Nanobody variants against a bacterial VOC domain-containing protein

Target, a bacterial VOC domain-containing protein: MELTDGVWPDVLPAVEVRIARPTDNLADVVEFYCGALGLPELYRTSGDGYEVVMIGLPGDRYHLEFTSHESGSPGRAPTDENLLVFYFTTAEQMFDVVTRLGERGHKPVELDNPWWREHGALAFPDPDNWRIVLMPNPVPLAG

Starting nanobody: QVQLQESGGGLVQAGGSLRLSCAASGNIFSDYADGWYRQAPGKEREFVAAILLFDTTLYADSVKGRFTISRDNAKNTVYLQMNSLKPEDTAVYYCASRFRTYWGQGTQVTVSS

Computed backbone of the complex, before any changes:
Amino acid sequence: MELTDGVWPDVLPAVEVRIARPTDNLADVVEFYCGALGLPELYRTSGDGYEVVMIGLPGDRYHLEFTSHESGSPGRAPTDENLLVFYFTTAEQMFDVVTRLGERGHKPVELDNPWWREHGALAFPDPDNWRIVLMPNPVPLAG
Amino acid sequence: QVQLQESGGGLVQAGGSLRLSCAASGNIFSDYADGWYRQAPGKEREFVAAILLFDTTLYADSVKGRFTISRDNAKNTVYLQMNSLKPEDTAVYYCASRFRTYWGQGTQVTVSS
């Protein structure tokens, strides 16, 4: 499959996708994704017992949303293989992020699927144990 | 405190080979992103090669096929075998661990025409 122009298929004519997660660790999650990883905070709002932070995935119609409710918002990953994968053009760009994560005390973990380590991935758990995977090359869709 | 010490630099004719070594004073080369960088006069430091967990290797395009990175965990040492050297490879070569941000002092490599 070739990634082109961003046209949705006729059978799923969506214009936007949001990946939303509850969290009891909102401040730590924002620090992880915005502070450590460097994603932009798009907006934040509160009301009716909720706090909501929307974090961009720039340039596309995809967003991360984290929601905390005063009555509780359990958000722990259900497995060790719940992944969000970032692909970099160069290994150096990836290593700049690795350095920033390490300086903030985040430690990489091994993934169960050996494909990731065999292709140069490093993985870091976020505050809810969802794994952020860093890849030293673009998506290998043509090969 | 952990220190990185590079060795093996020097003057070599184009087409020649050198082997750089980077010894650590602590057991840091299992830190998931160990490698080599270089800086030529008036240029920014650039990535050369890295060795990751389970010995996966990564190379800059400019050195692929000519340079080989390896690691000996028993000696706490990372190596860079540089073959088919070109004058453009002239630089100070730095060893680094990118996870914990340790850098060596550098070793000069000079490739003459």

The structures and binding effects described here may be plausible, but all are computed rather than measured.

1. How does L58A, in CDR2, affect the starting nanobody? Result: It is predicted to underperform it. Neither version has a reliable pose on the target, so contacts cannot explain the cost of trimming leucine to a methyl group. The start remains the working design.

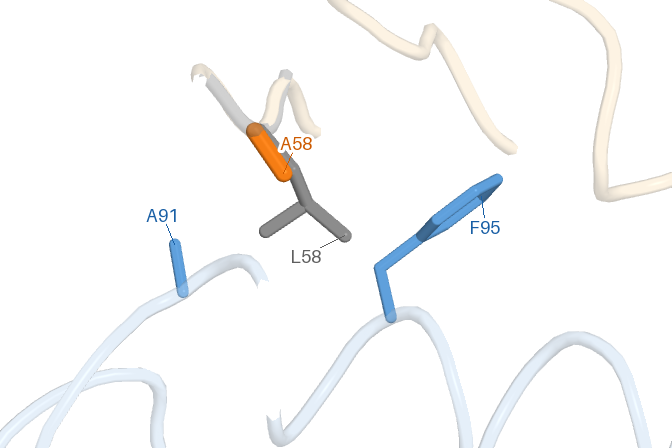
L58A near target Ala91 and Phe95, with the old binder overlaid on the new pose (old side chain gray, new orange, target residues blue). Each close-up shows one of several predicted models, with close polar atoms joined by dashes; some don't hold up in repeat predictions, and the text doesn't count them.

2. Does L52Y, in CDR2, raise, lower or preserve binding? Result: It lowers predicted binding and is dropped. Tyrosine brings a larger ring and a polar hydroxyl, but the binder's placement stays too uncertain to show why that matters.

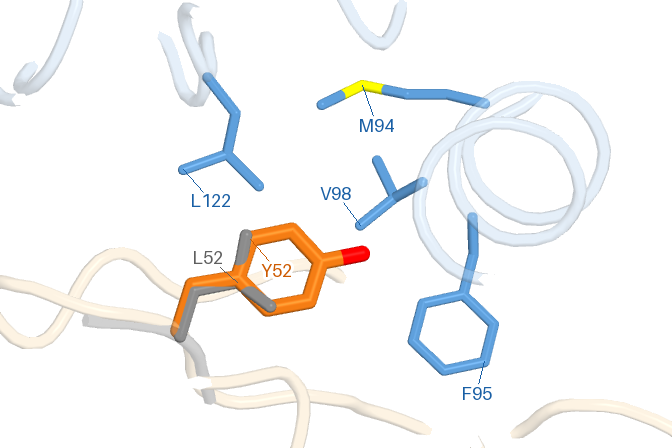
L52Y near target Met94, Phe95, Val98 and Leu122, with the old binder overlaid on the new pose.

3. Can L58M be regarded as beneficial? Result: No, it is predicted to be detrimental, and binder Leu58 stays. Methionine is also hydrophobic, though more flexible. With no trustworthy pose before or after, the cause is unclear.

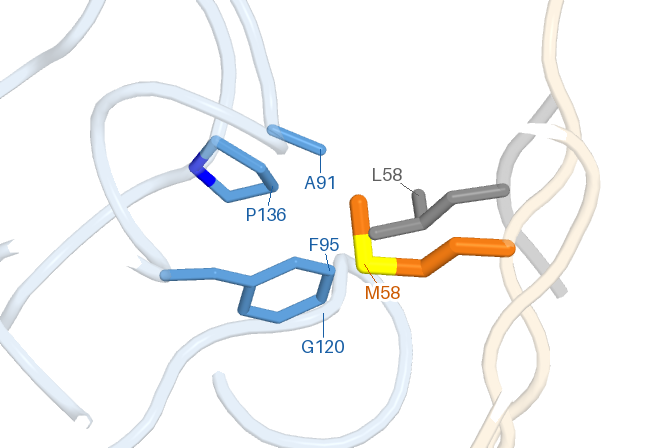
L58M near target Ala91, Phe95, Gly120 and Pro136.

4. How does L53P, in CDR2, compare with the working design? Result: It is predicted to outperform it by far and becomes the working design. A well-defined pose emerges, with binder Pro53 against Pro108 in a target loop. Proline restricts the backbone and may hold CDR2 in a suitable shape.

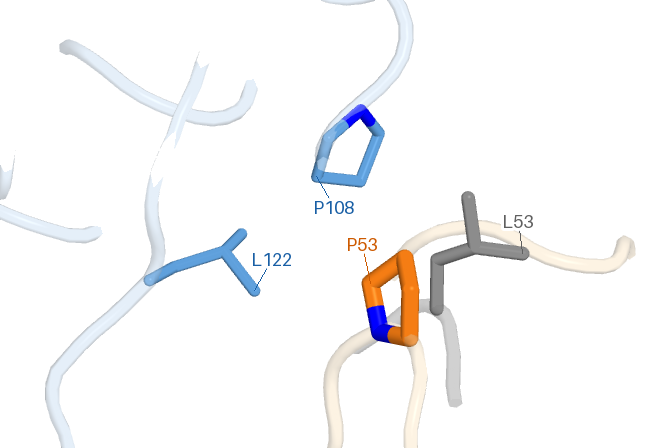
L53P near target Pro108 and Leu122, with the old binder overlaid on the new pose.

5. What do F54Y in CDR2 and R100L in CDR3 do to binding? Result: They sharply lower predicted binding and are discarded. Binder Phe54 lies against target Pro108, Val109, Glu110 and Leu122, and binder Arg100 forms a salt bridge with target Asp96. The variant has no dependable pose. The lost charge, the added hydroxyl or both could be responsible.

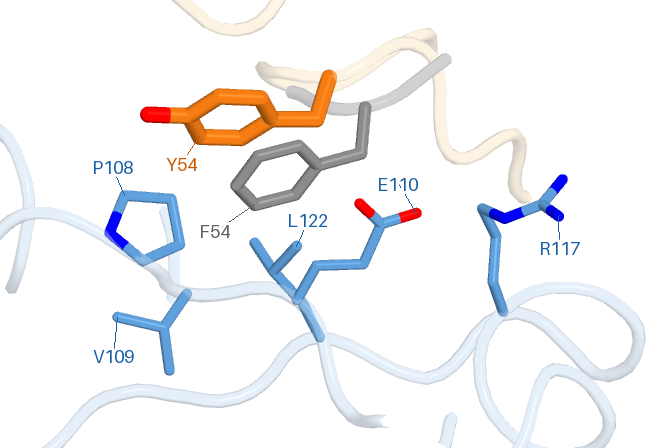
F54Y near target Pro108, Val109, Glu110 and Leu122, with the variant overlaid on the earlier pose.

6. Are D34E in CDR1 and F99G in CDR3 beneficial? Result: Yes, the prediction improves, and both are kept. Binder residue 34 only grazes target Phe95 either way. Binder Phe99 rests on target Thr99, Gly102 and Glu103, whereas Gly99 just brushes target Phe95 and Thr99. Binder Tyr32 also loses its hydrogen bond to the target's Gly102 backbone and its contact with Phe124. These losses do not explain the gain.

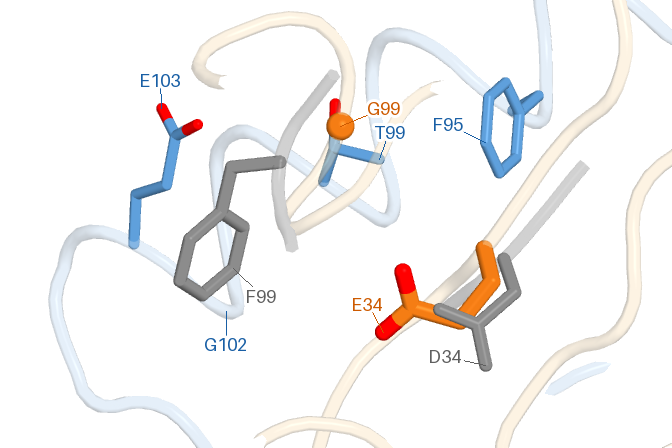
F99G and D34E near target Phe95, Thr99, Gly102 and Glu103.

7. How does the binder fare with A33V and G35K, both in CDR1? Result: It is expected to underperform the working design, so neither is kept. Binder Val33 adds target Val98 to alanine's contact with Phe95, and binder Lys35 presses on that ring, which glycine hardly reaches. Binder Tyr37 shifts from target Phe95 to Glu92, and binder Pro53 gains target Leu122. However, binder Phe47 and Leu58 lose target Ala91 and Met94, respectively, suggesting that the added bulk disturbs the fit along the helix.

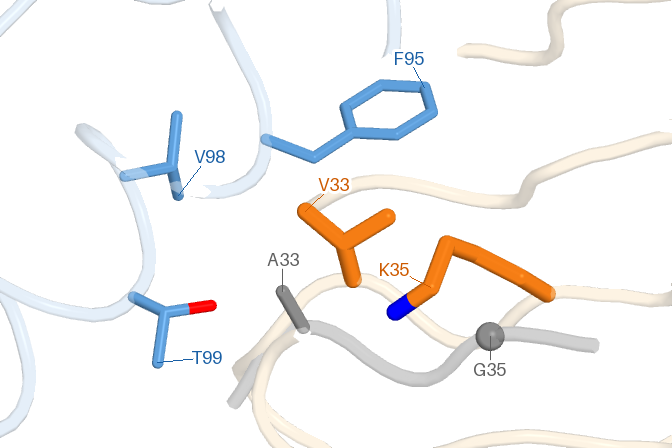
A33V and G35K near target Phe95, Val98 and Thr99.

8. Do the CDR2 replacements F54L and T56I raise, lower or preserve binding? Result: They raise predicted binding and are carried forward. Binder Leu54 keeps phenylalanine's partners and adds a backbone hydrogen bond to target Arg117. Binder Ile56 retains threonine's contact with target Gly120 and reaches Arg117 too. In the binder's framework, Tyr37 gains a hydrogen bond to target Glu92. Aliphatic side chains may fit this patch better, though neither replacement is tested alone.

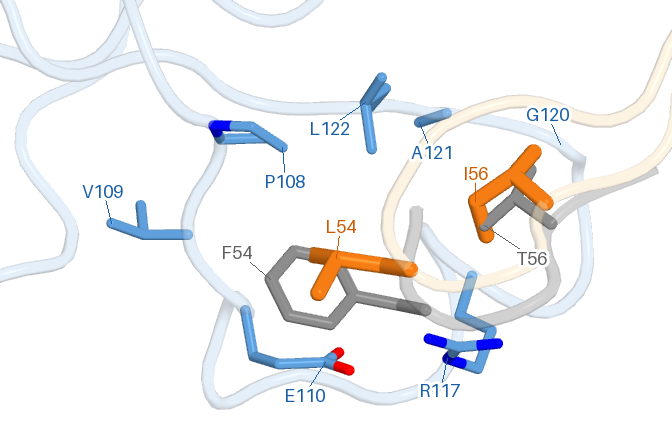
F54L and T56I near target Pro108, Glu110, Arg117, Gly120 and Leu122.

9. Can D31N in CDR1, together with L54V, be considered helpful? Result: No, the pair is predicted to be highly detrimental and is dropped. Neutral Asn31 loses the salt bridge from binder Asp31 to target Lys107. The shorter Val54 keeps the backbone bond to target Arg117 but gives up leucine's packing against Pro108, Val109, Glu110 and Leu122. Either loss could contribute.

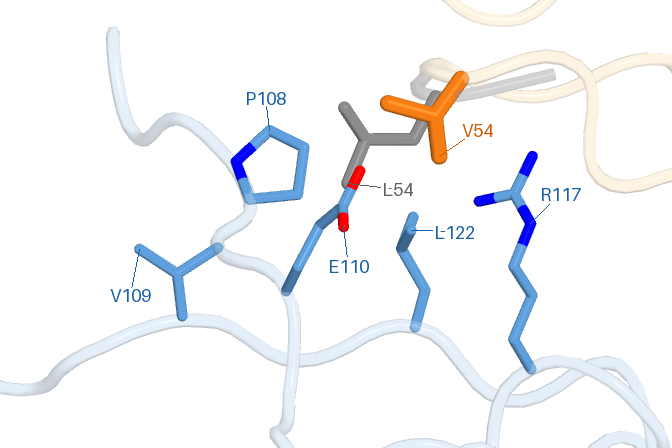
L54V near target Pro108, Val109, Glu110, Arg117 and Leu122.

10. How do Y32K in CDR1 and L54I affect the binder? Result: The variant is predicted to trail the working design, which stays. Binder residue 32 only skims target Gly102, as tyrosine or lysine. Binder Ile54 retains target Glu110, Leu122 and the bond to Arg117, but loses Pro108 and Val109. Branching next to the backbone may suit this spot poorly, although the new lysine could also matter.

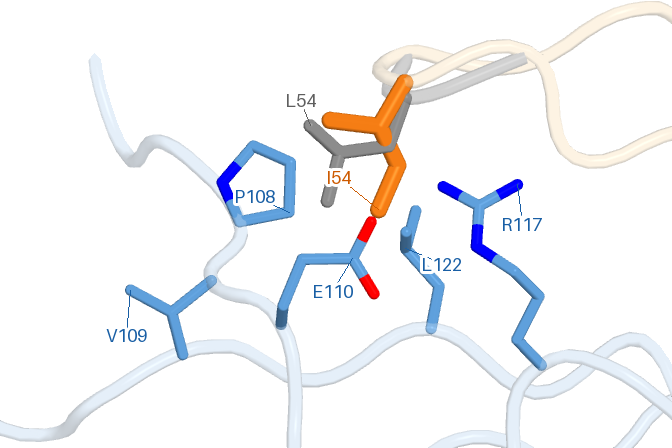
L54I near target Pro108, Val109, Glu110, Arg117 and Leu122.

11. What happens to binding with D31Q and P53F? Result: Predicted binding rises, and both join the working design. Where binder Pro53 meets only target Pro108, Phe53 spans a largely hydrophobic patch of target Val98, Gly102, Pro108, Leu122 and Phe124. Binder Tyr32 gains hydrogen bonds to target Glu103 and the Gly102 backbone. These gains appear to outweigh the losses: binder Gln31 gives up the salt bridge to target Lys107, binder Ala33 leaves target Phe95, and binder Leu54 leaves target Val109 and Glu110.

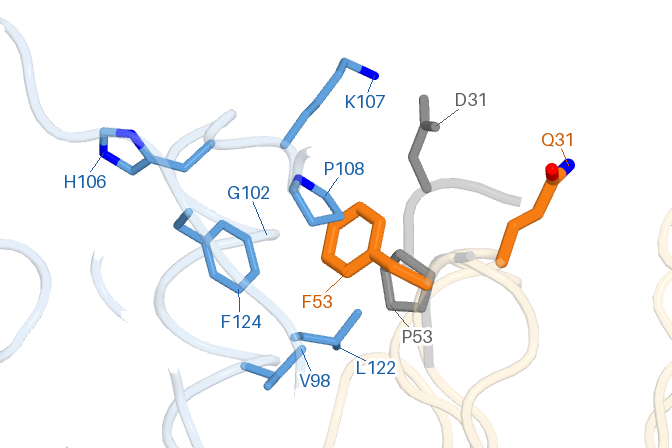
P53F and D31Q near target Val98, Lys107, Pro108, Leu122 and Phe124.

12. How does a variant with Y32H and A33L compare? Result: It is predicted to fall far short of the working design and is set aside. Binder Tyr32 hydrogen-bonds to target Gly102 and Glu103, and binder Ala33 sits against target Thr99, but the variant cannot be placed reliably. Histidine may be too short for those bonds, or leucine may crowd the helix.

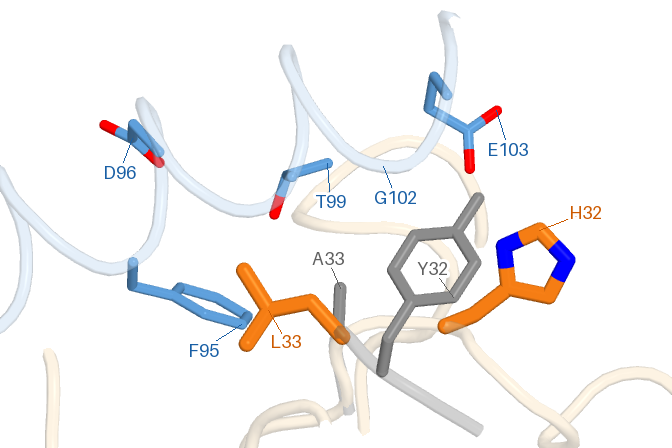
Y32H and A33L near target Thr99, Gly102 and Glu103, with the variant overlaid on the earlier pose.

13. Do Y32K and L52H strengthen, weaken or preserve binding? Result: They greatly weaken predicted binding, and neither is kept. The pose becomes uncertain. Lysine removes the ring and hydroxyl that binder Tyr32 presents to the helix, while histidine puts a polar group where binder Leu52 meets target Phe95, Val98 and Leu122. Both are plausible mismatches.

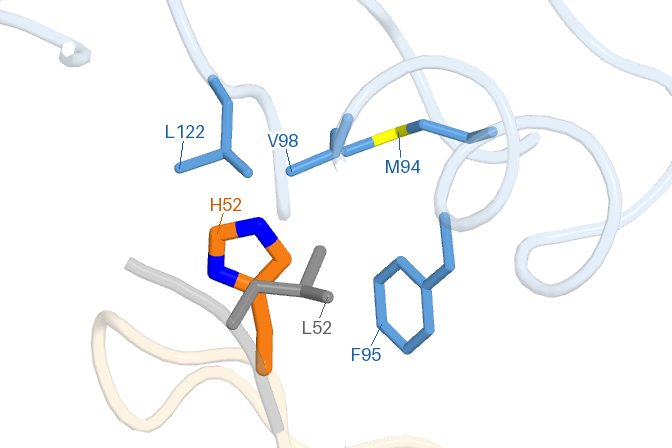
L52H near target Met94, Phe95, Val98 and Leu122.

14. Are E34K and F53L good for engaging the target? Result: No, they are computed to be very detrimental and are discarded. Binder residue 34 reverses its charge but still only grazes target Phe95. Of phenylalanine's partners, binder Leu53 keeps just target Pro108, and binder Tyr32 loses its hydrogen bonds. Binder Ala33 and Leu54 regain target Phe95 and Val109, respectively. Uncovering the hydrophobic patch is a likely cost, though the charge may contribute.

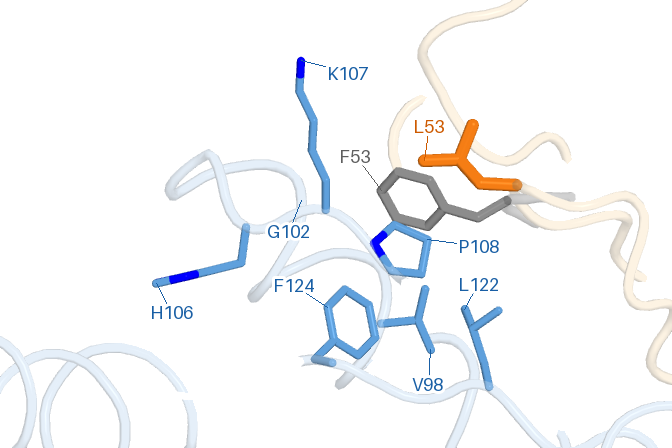
F53L near target Val98, Gly102, Pro108, Leu122 and Phe124.

15. How does the binder perform with L58N and R100F? Result: It is expected to do far worse than the working design, which stands. Binder Leu58 nestles against target Ala91, Met94, Phe95 and Pro136, and binder Arg100 forms salt bridges with target Glu92 and Asp96. No clear pose survives the replacements. Phenylalanine cannot pair with those acids, a possible cause that is not isolated here.

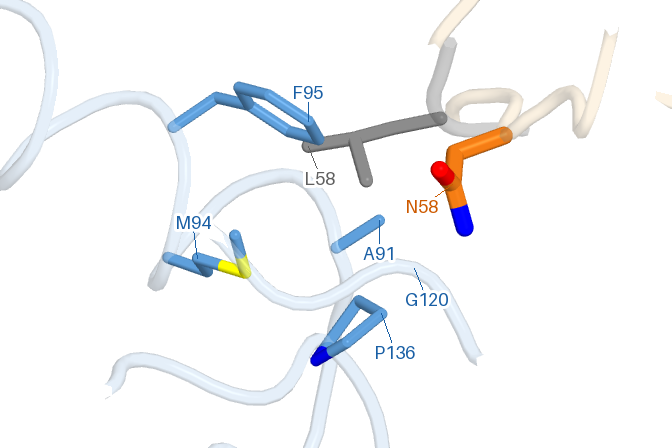
L58N near target Ala91, Met94, Phe95 and Pro136.

16. Do F53M and L58N raise, lower or preserve binding? Result: They roughly preserve predicted binding, and the working design is unchanged. Binder Met53 covers phenylalanine's patch except for target Gly102. Binder Asn58 loses target Ala91 and Met94, keeps Phe95 and Pro136, and hydrogen-bonds to the Gly120 backbone. Binder Tyr32 and Tyr37 lose their bonds to target Glu103 and Glu92, respectively, while nearby packing shifts. Asparagine's tolerance here suggests that losing binder Arg100 is the larger problem in variant 15.

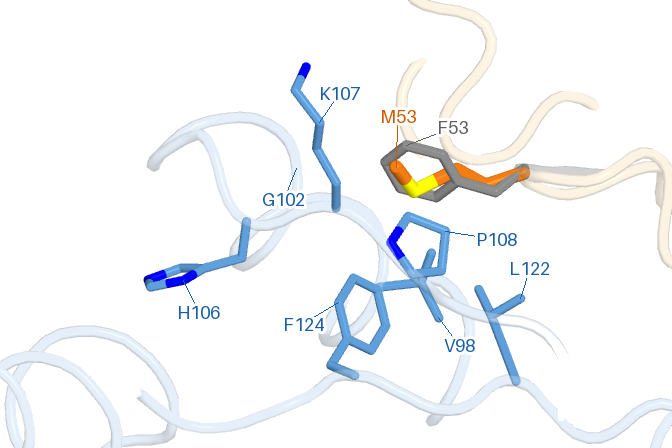
F53M near target Val98, Gly102, Pro108, Leu122 and Phe124.

17. Can L52Y with L58F be regarded as beneficial? Result: No, the pair is predicted to be strongly detrimental and is dropped. Both binder leucines lie against target Phe95 and its hydrophobic neighbors, and with rings in their place the pose is no longer dependable. Aromatic side chains may be too bulky at one or both sites.

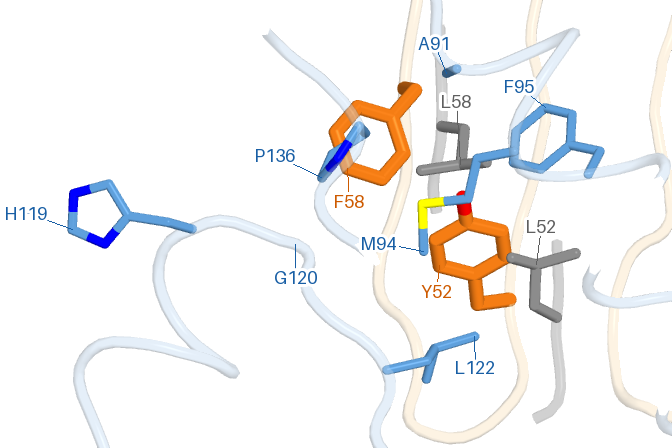
L52Y and L58F near target Ala91, Met94, Phe95, Leu122 and Pro136.

The best design overall is variant 11, which carries D31Q, D34E, L53F, F54L, T56I and F99G relative to the start. It has a confidently modelled interface and is predicted to bind far better than the starting nanobody.

Final sequence: QVQLQESGGGLVQAGGSLRLSCAASGNIFSQYAEGWYRQAPGKEREFVAAILFLDITLYADSVKGRFTISRDNAKNTVYLQMNSLKPEDTAVYYCASRGRTYWGQGTQVTVSS

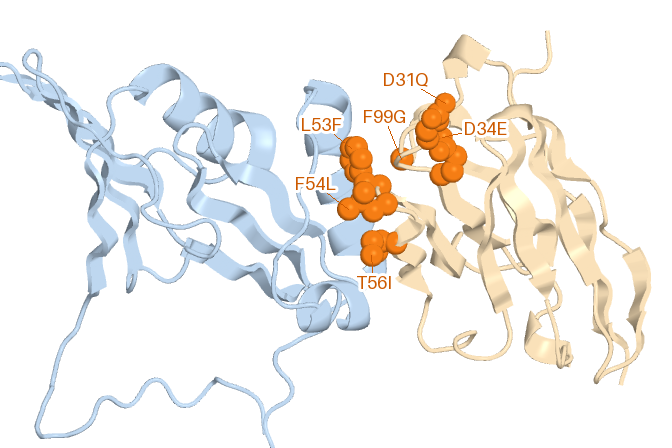
The final complex, with the target pale blue, the binder pale orange and the side chains that differ from the start as orange spheres.

The predictions favor a hydrophobic CDR2 covering the target's helical Phe95 and Val98, loop residue Pro108, and strand residues Leu122 and Phe124. On the binder, that means leucine at 52, 54 and 58, isoleucine at 56 and a far-reaching side chain such as phenylalanine at 53, supported by Phe47 and Ala50. Met53 paired with Asn58 does about as well.

Around this core, they favor polar partners for the target's acidic helix: binder Arg100 for target Glu92 and Asp96, binder Tyr37 for target Glu92, and binder Tyr32 and Arg98 for target Glu103. The salt bridge to target Lys107 appears dispensable.

They disfavor replacing binder Tyr32 or Arg100, adding bulk at 33 and 35, placing rings at 52 or 58, shrinking 58 to alanine or switching it to methionine, returning 53 to leucine, and using valine, isoleucine or tyrosine at 54. Most of these lessons come from paired replacements, so each position's share remains an inference.